Biochemist: Which surface of the target does the binder cover?

Structural biologist: Mainly a helical stretch near the N terminus, with a short connecting loop and part of a neighbouring strand. The target is a toxin-antitoxin translational repressor from the DPANN group. Every structure and every gain, loss or tie here is a computational estimate, not a measurement.

Biochemist: The target sequence is: MRIFFTKTSEKQISKLNLRFQDKILKTLEKFEIGEKVDLKKLKGKSDEYRIRVGGYRVILSIKDKDFLVTDVGKRENIYLIFL

The starting antibody Fv is: VH: EVQLQQSGAELVKPGASVKLSCKASGYTFTDLSMHWVKQRPGRGLEWIGRIVPHLGFIKYNEKFKSKATLTVDKPSSTAYMQLSSLTSEDSAVYYCARVDLDEDTFEEYWGQGTTLTVSS VL: QAVVTQESALTTSPGETVTLTCRSSTGAEIGPDDVNWVQEKPDHLFTGLIGGANNRAPGVPARFSGSLIGNKAALTITGAQTEDEAIYFCALSYGVEEVFGGGTKLTVL

Co-folded model of the target and the binder:
């Protein structure tokens, strides 16, 4: 299982507080190697998921057998992005 | 047993470049951020930047953005820092440090340091 | 760039409680994810002690604890021992960068 990033999600991550960047990236590395993370399938579009990292949410979609990170943000803001 | 083994002391001339290495063992190299730190006598510690080896995210301190280049070689579990256009201000001890901060755990391991002397 | 201020030196005795402080020149509050503490012993031996509010690294004695009060972070050693004689740095996260304090030299007589 491989994780890839859109340009949007890379930019979102790069602007976060450095320690939150590290927490998010560490959680994604755990997910990539099959370790347990706070993963939930999203209602609506098929094959969309979110991973919770503290007060942040990481949105992924399935592409073949790989995951594409599309958005990263605070939980109160991330759902507004999908509306 | 986590270990960060840094390359040996360097004596270089002004204007040259140098590439310092930090070999990681005792953990999965791709799981963790690698930080680089500069220490000069009487000047304390300066954070240079951070690289995430597997995902390729790099952040530099603005002061070092045109001085330092961080890279990794995943097969050898080795992080590198290249310093360019060396001056006497670059003479220092340089450290790599592995930092892992999860919700209720913390690990931070440092290499032994590499002394760089820039002398004409 | 912001400056991180620590006491330059402190002296304590074995068995005493000592508190080292770390504060931002900006006066901004220090959050639980913004700080960590590092110990330097002779010959450049660096050991991470406390990350975040009060997460001790493995092998760090329970006498070391961290706390946050507004724009200050504190490292407390409850019952100092002679082997605690060292230089202690805090590092503060300012957005996308890290800044170290000047370090506190702790002497244990």
């Amino acid at each position: 299982m491989r994780i890839f990033f859109t340009k949007t999600s890379e930019k979102q991550i790069s602007k976060l507080n450095l320690r939150f960047q590290d927490k998010i990236l560490k959680t994604l590395e755990k997910f990539e190697i099959g370790e347990k993370v706070d993963l939930k399938k999203l209602k609506g579009k098929s094959d969309e998921y979110r991973i919770r990292v503290g007060g942040y949410r990481v949105i992924l979609s399935i592409k073949d057998k790989d995951f594409l990170v599309t958005d990263v943000g605070k939980r109160e803001n991330i759902y507004l992005i999908f509306l | 047993e986590v270990q960060l083994q840094q390359s040996g002391a360097e004596l270089v001339k002004p204007g040259a470049s140098v590439k310092l290495s930090c070999k990681a063992s005792g953990y999965t190299f791709t799981d963790l951020s690698m930080h680089w730190v500069k220490q000069r006598p009487g000047r304390g510690l300066e954070w240079i930047g951070r690289i995430v080896p597997h995902l390729g995210f790099i952040k530099y301190n603005e002061k070092f953005k045109s001085k330092a280049t961080l890279t990794v070689d995943k097969p050898s579990s080795t992080a590198y820092m290249q310093l360019s256009s060396l001056t006497s201000e670059d003479s220092a001890v340089y450290y790599c440090a592995r930092v892992d901060l999860d919700e209720d755990t913390f690990e931070e391991y440092w290499g032994q340091g590499t002394t760089l002397t820039v002398s004409s | 760039q912001a400056v991180v201020t620590q006491e330059s030196a402190l002296t304590t005795s074995p068995g005493e409680t000592v508190t080292l402080t770390c504060r931002s020149s900006t006066g901004a509050e220090i959050g639980p994810d913004d700080v960590n503490w590092v110990q330097e012993k002779p010959d450049h031996l660096f050991t991470g002690l406390i990350g975040g509010a009060n997460n001790r690294a493995p092998g760090v004695p329970a006498r070391f604890s961290g706390s946050l009060i507004g724009n200050k972070a504190a490292l407390t050693i409850t019952g100092a021992q002679t082997e605690d004689e060292a230089i202690y740095f805090c590092a503060l996260s300012y957005g996308v960068e890290e800044v170290f304090g000047g370090g506190t030299k702790l002497t244990v007589l």

H: and L: mark the binder's heavy and light chains, numbered sequentially along each; target residues have no prefix. Each candidate is compared with the baseline, the best design so far.

The starting design has no reliable pose, so its contacts are unknown. How would L:S93D+L:V96G, in CDR-L3, change its engagement with the target?

Structural biologist: It strengthens predicted engagement and becomes the baseline. L:D93 lies against N17 and L18 and hydrogen-bonds to the L18 backbone, while L:G96 makes a backbone-to-backbone hydrogen bond with L16. Together they seem to anchor CDR-L3 on the target's loop.

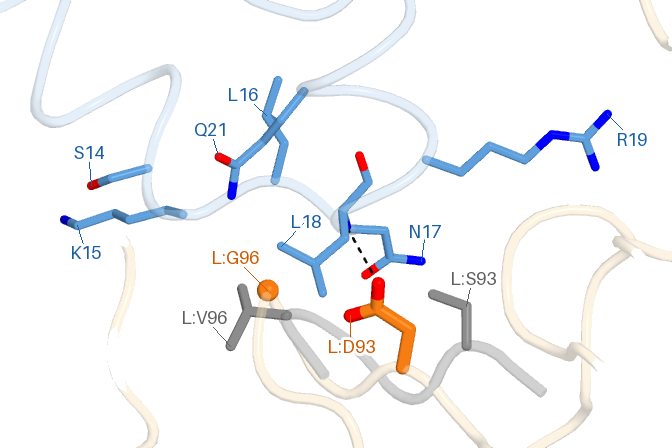
L:S93D+L:V96G beside target residues S14 to R19 and Q21, with old side chains gray, new ones orange and target residues blue. These views use one predicted model apiece and draw its polar contacts as dashes; the text goes by what most predictions agree on, which may be fewer bonds.

Biochemist: H:D100, in CDR-H3, forms a salt bridge with K26. Characterise the effect of H:D100L.

Structural biologist: Unfavourable: predicted binding suffers, and the pose becomes uncertain. Leucine cannot pair with the lysine's charge, which probably explains the loss.

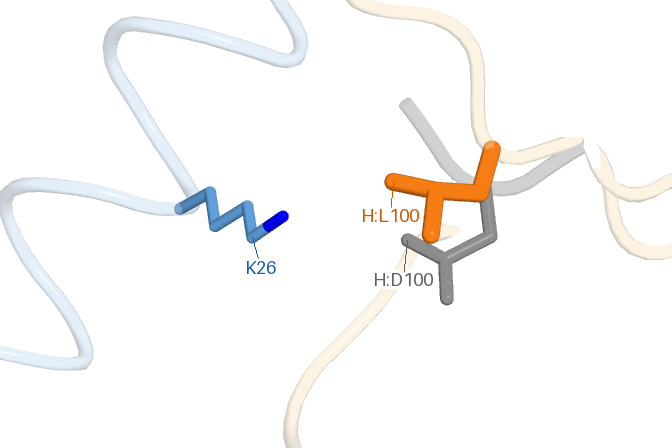
H:D100L with target K26.

Biochemist: L:G96 has that backbone bond to L16. Does L:G96L reduce affinity?

Structural biologist: Yes, predicted affinity drops sharply, with no dependable pose. A bulky side chain may keep the two backbones apart.

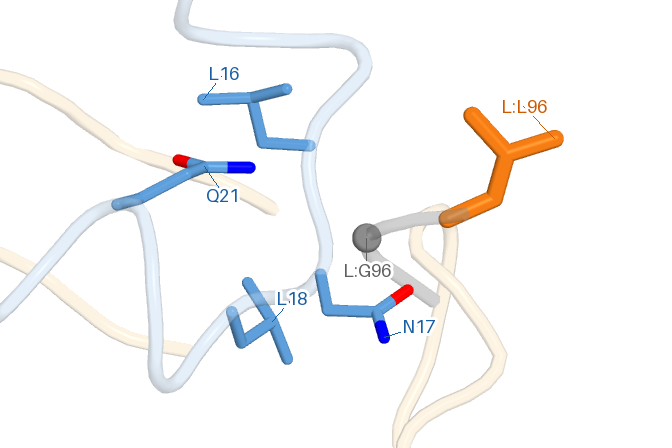
L:G96L with target L16, N17, L18 and Q21.

Biochemist: Does the smaller substitution L:G96S, at the same contact with L16, lose or gain affinity?

Structural biologist: It loses heavily in the prediction, again without a settled pose. Since even serine is disfavoured, the site probably needs glycine's lack of a side chain or the backbone angles it allows.

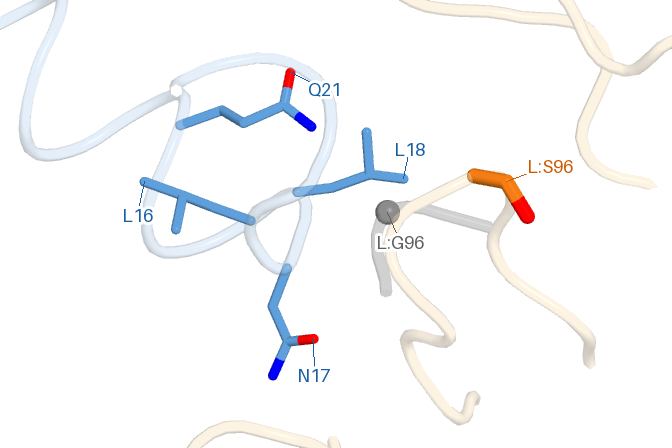
L:G96S with target L16, N17, L18 and Q21.

Biochemist: H:L32 rests on K26, and H:F57, in CDR-H2, covers F5, E10, I13 and L25. H:D104 has no consistent contact, and L:G95 grazes S14 through N17. Does H:L32A+H:F57L+H:D104N+L:G95N make it bind better?

Structural biologist: No, it is predicted to bind far worse, and no clear pose emerges. Removing the aromatic ring from a largely hydrophobic patch is a plausible cause, but any of the four could contribute.

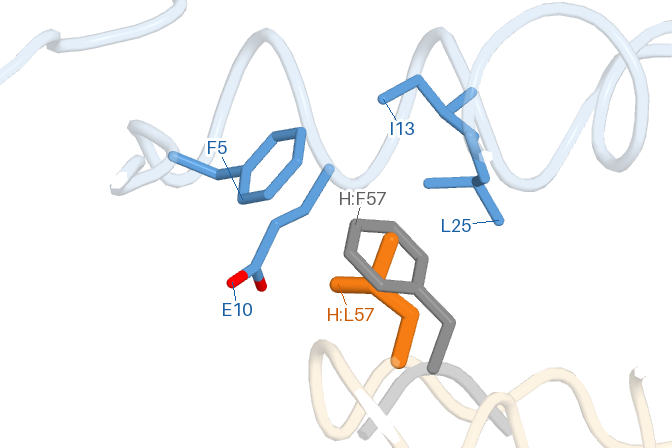
H:F57L with target F5, E10, I13 and L25.

Biochemist: H:D31, in CDR-H1, makes no lasting contact. How would H:D31S change engagement?

Structural biologist: Modelled engagement strengthens, so we carry it forward. The serine only brushes K26 and E29. The benefit may come from removing a negative charge near E29.

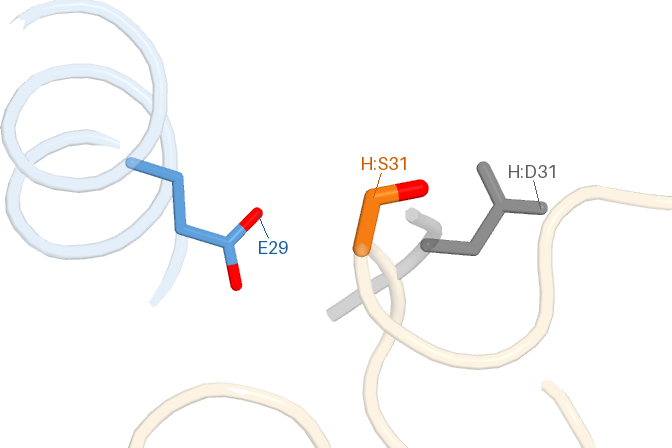
H:D31S with target E29.

Biochemist: In CDR-H2, H:R50 hydrogen-bonds to Q21 and forms a salt bridge with D22, while H:F57 sits on E10, I13 and L25. What is the effect of H:R50H+H:F57I?

Structural biologist: Strongly unfavourable for predicted binding, with the pose unresolved. Histidine is shorter than arginine and mostly neutral, and isoleucine lacks the broad aromatic face. Either change could be responsible.

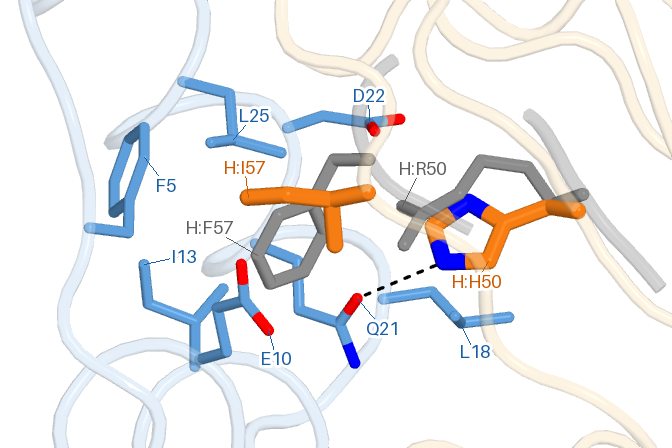
H:R50H+H:F57I with target F5, E10, I13, L18, Q21, D22 and L25.

Biochemist: H:S31 skims K26 and E29. H:H54, in CDR-H2, leans on E29 and hydrogen-bonds to E32. Does H:S31G+H:H54R reduce affinity?

Structural biologist: Yes, computed affinity falls steeply, and the binder has no reliable placement. Arginine ought to suit these glutamates, so charge offers no explanation. Glycine might loosen CDR-H1, but the two effects cannot be separated.

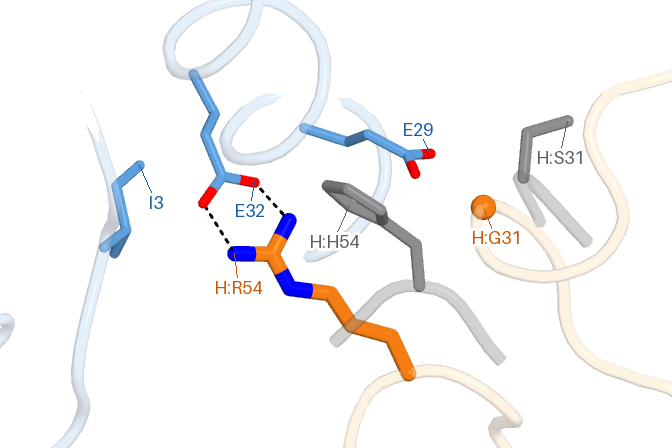
H:S31G+H:H54R with target I3, E29 and E32.

Biochemist: H:L101, in CDR-H3, packs against R19. Does H:L101F lose or gain affinity?

Structural biologist: It gains predicted affinity and becomes the baseline. The partner is still R19, but a flat ring probably fits the arginine better and could allow a cation–π interaction.

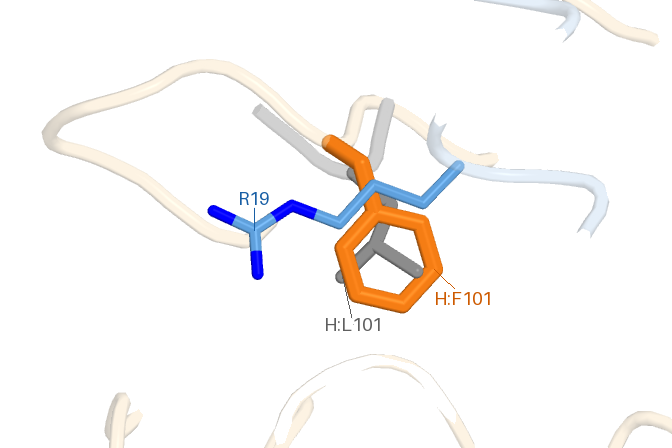
H:L101F with target R19.

Biochemist: L:D93 touches N17 and hydrogen-bonds to the L18 backbone. Does L:D93R improve binding?

Structural biologist: No, modelled binding is much worse, and the pose is no longer trustworthy. Aspartate can accept a hydrogen bond from a backbone NH, whereas arginine's side chain cannot. It would also bring a positive charge near R19.

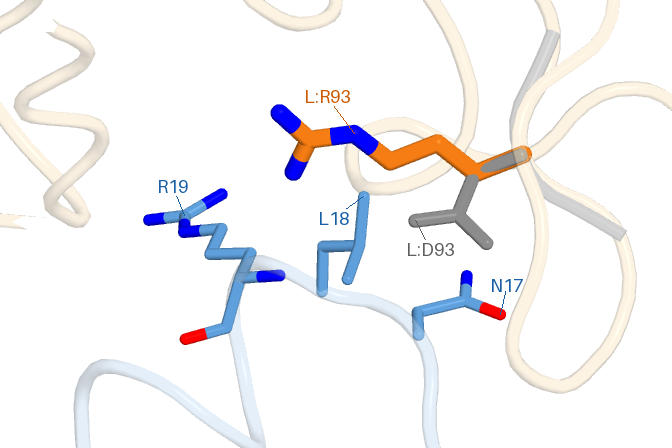
L:D93R, laid onto the earlier design's pose, with target N17, L18 and R19.

Biochemist: H:V52 contacts L25, and H:H54 still meets E29 and E32. Neither H:E107 nor L:G31 has a regular partner. How would H:V52A+H:H54R+H:E107D+L:G31D change engagement?

Structural biologist: It strengthens engagement in the model, and all four are kept. L:D31, in CDR-L1, gains a salt bridge with R19. H:R54 stays on E29 without the bond to E32, H:A52 scarcely reaches L25, and H:D107 has no steady contact. Elsewhere, backbone hydrogen bonds appear from H:F101 to K26 and L:D33 to R19, while L:D33 leaves N17 and F20, and H:L55 leaves L25.

The new salt bridge is an attractive explanation, though it is not isolated. H:H54R has now appeared in both a loss and a gain, so its own effect is unclear.

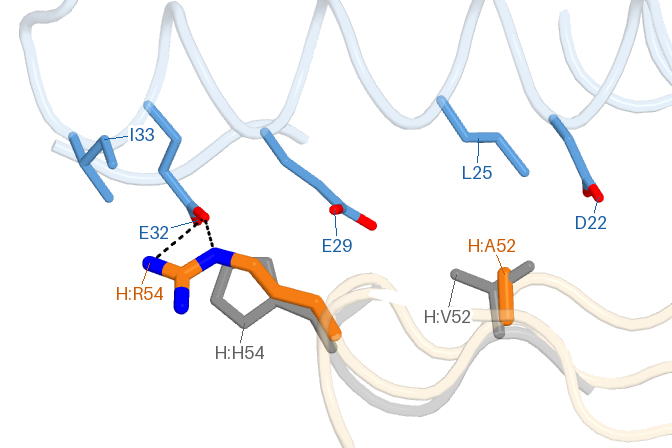
H:V52A+H:H54R with target D22, L25, E29, E32 and I33.

Biochemist: H:R50 holds Q21 and D22, H:F101 contacts R19 and K26, H:E103 pairs with K23, and the L:G95 backbone bonds to N17. Characterise H:R50N+H:F101Y+H:E103D+L:G95S.

Structural biologist: Unfavourable: binding is expected to suffer. H:D103 and L:S95 preserve their interactions, and H:Y101 extends its contacts to L18 and D22. But H:N50 only grazes L18 and Q21, losing the salt bridge. D22 also loses a hydrogen bond from H:S33 and now has the like-charged H:D100 nearby. Leaving D22 without a positive partner may outweigh the added packing.

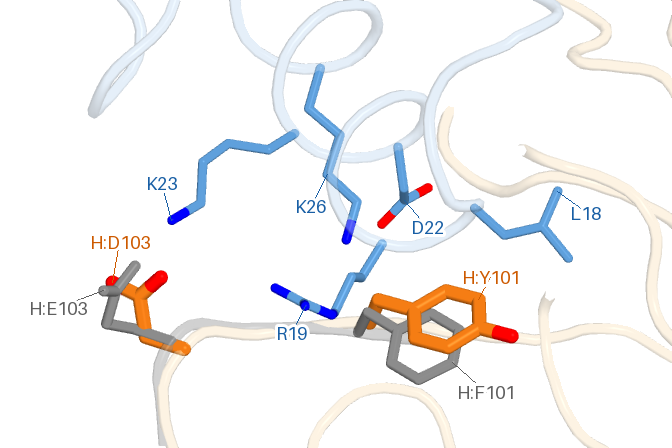
H:F101Y+H:E103D with target L18, R19, D22, K23 and K26.

Biochemist: L:Y94, in CDR-L3, makes only glancing contact with N17. Does L:Y94H reduce affinity?

Structural biologist: No, predicted affinity is about steady, and the baseline stands. Histidine touches N17 just as lightly, suggesting that neither ring contributes much. L:E98 picks up contact with L18, to no evident benefit.

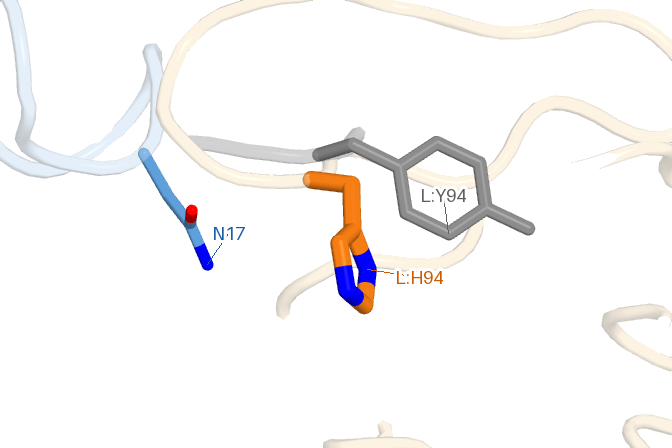
L:Y94H with target N17.

Biochemist: H:R54 rests on E29, and H:T105 has no stable contact. L:D93 and L:G96 bond to the backbones of L18 and L16. Does H:R54H+H:T105Y+L:D93S+L:G96T lose or gain affinity?

Structural biologist: It shows a large predicted loss. H:H54 regains the bond to E32, and H:Y105 finds no partner. L:S93 makes a backbone hydrogen bond with N17 and L:T96 lies against K15, but the bonds to L18 and L16 are gone, as is one from H:K59 to the S14 backbone. Disrupting the CDR-L3 anchor is the likely cause, consistent with the single mutations there.

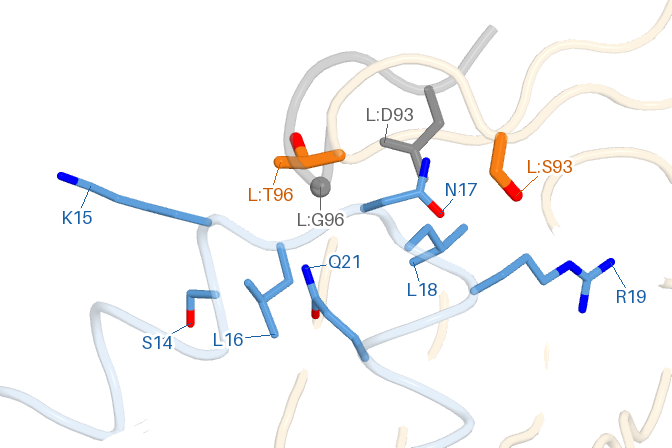
L:D93S+L:G96T with target residues S14 to R19 and Q21.

Biochemist: H:P53 and H:D104 have no persistent contacts. L:D33, in CDR-L1, meets R19 through packing, a salt bridge and a backbone hydrogen bond, and L:Y94 brushes N17. Does H:P53I+H:D104Y+L:D33Y+L:Y94H bind better?

Structural biologist: Yes, predicted binding goes up, making this the baseline. L:Y33 keeps only the packing on R19. H:I53 and H:Y104 make no steady contact, and L:H94 still just brushes N17. H:L55 trades F5 for L25, and L:E98 reaches L18. A ring may suit R19 when other aspartates already balance its charge, but the contacts do not clearly explain the gain.

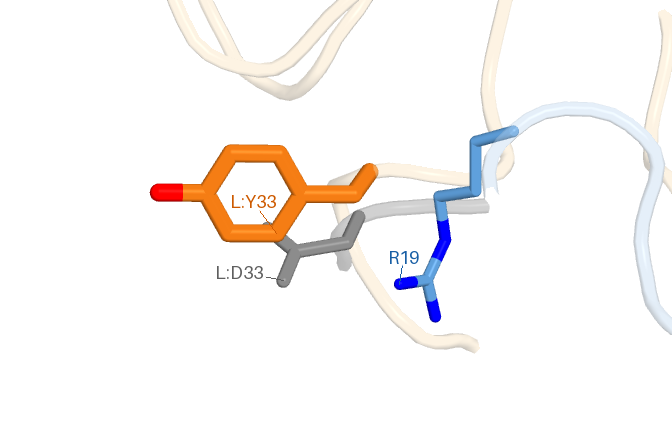
L:D33Y with target R19.

Biochemist: H:V99, in CDR-H3, has no consistent contact with the target. How would H:V99I change engagement?

Structural biologist: It leaves predicted engagement essentially unchanged, so we keep valine. Isoleucine finds no partner either, as expected for a conservative change away from the target.

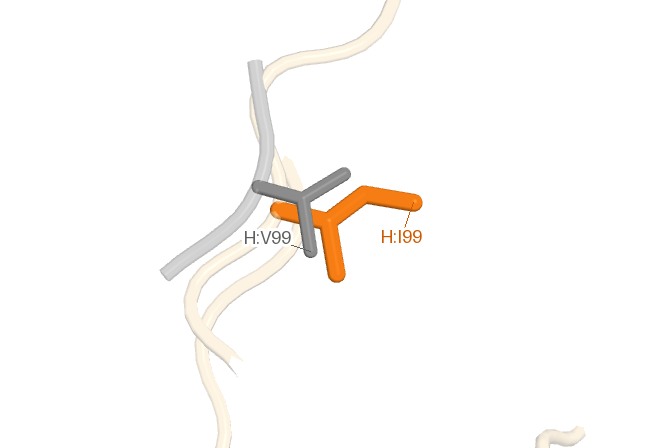
H:V99I, with no target residue close enough to be drawn.

Biochemist: Which design is best overall?

Structural biologist: The one carrying H:D31S+H:V52A+H:P53I+H:H54R+H:L101F+H:D104Y+H:E107D and L:G31D+L:D33Y+L:S93D+L:Y94H+L:V96G. It is predicted to bind far better than the starting design, with a confidently modelled interface.

Its sequence is: VH: EVQLQQSGAELVKPGASVKLSCKASGYTFTSLSMHWVKQRPGRGLEWIGRIAIRLGFIKYNEKFKSKATLTVDKPSSTAYMQLSSLTSEDSAVYYCARVDFDEYTFDEYWGQGTTLTVSS VL: QAVVTQESALTTSPGETVTLTCRSSTGAEIDPYDVNWVQEKPDHLFTGLIGGANNRAPGVPARFSGSLIGNKAALTITGAQTEDEAIYFCALDHGGEEVFGGGTKLTVL

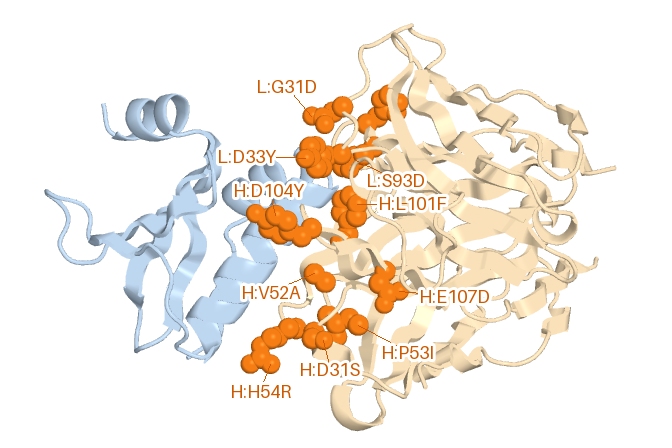
The final complex, with the target pale blue, the binder pale orange and side chains that differ from the start as orange spheres.

Biochemist: So what does this target want from a binder?

Structural biologist: The predictions favour a close fit to the backbone from L16 to L18, with glycine at L:96 and a short hydrogen-bond acceptor, aspartate, at L:93. They also favour acids and rings around R19: L:D31 and L:D34 supply salt bridges, while H:F101 and L:Y33 pack against it.

Along the helix, charges are best matched, with H:D100 facing K26 and H:R50 facing D22. Hydrophobic side chains cover the rest, H:F57 on F5, I13 and L25, H:L55 on L25 and L28, and framework H:W47 on L18. The case for H:R50 and H:F57 rests on their contacts and on combined mutations, while H:L55 and H:W47 are never varied.

The predictions argue against a side chain at L:96, a long positive one at L:93, losing the acid at H:100 and keeping one at H:31. Shortening H:R50 or replacing the H:F57 ring looks risky, whereas the modest swaps at L:94 and H:99 make little difference.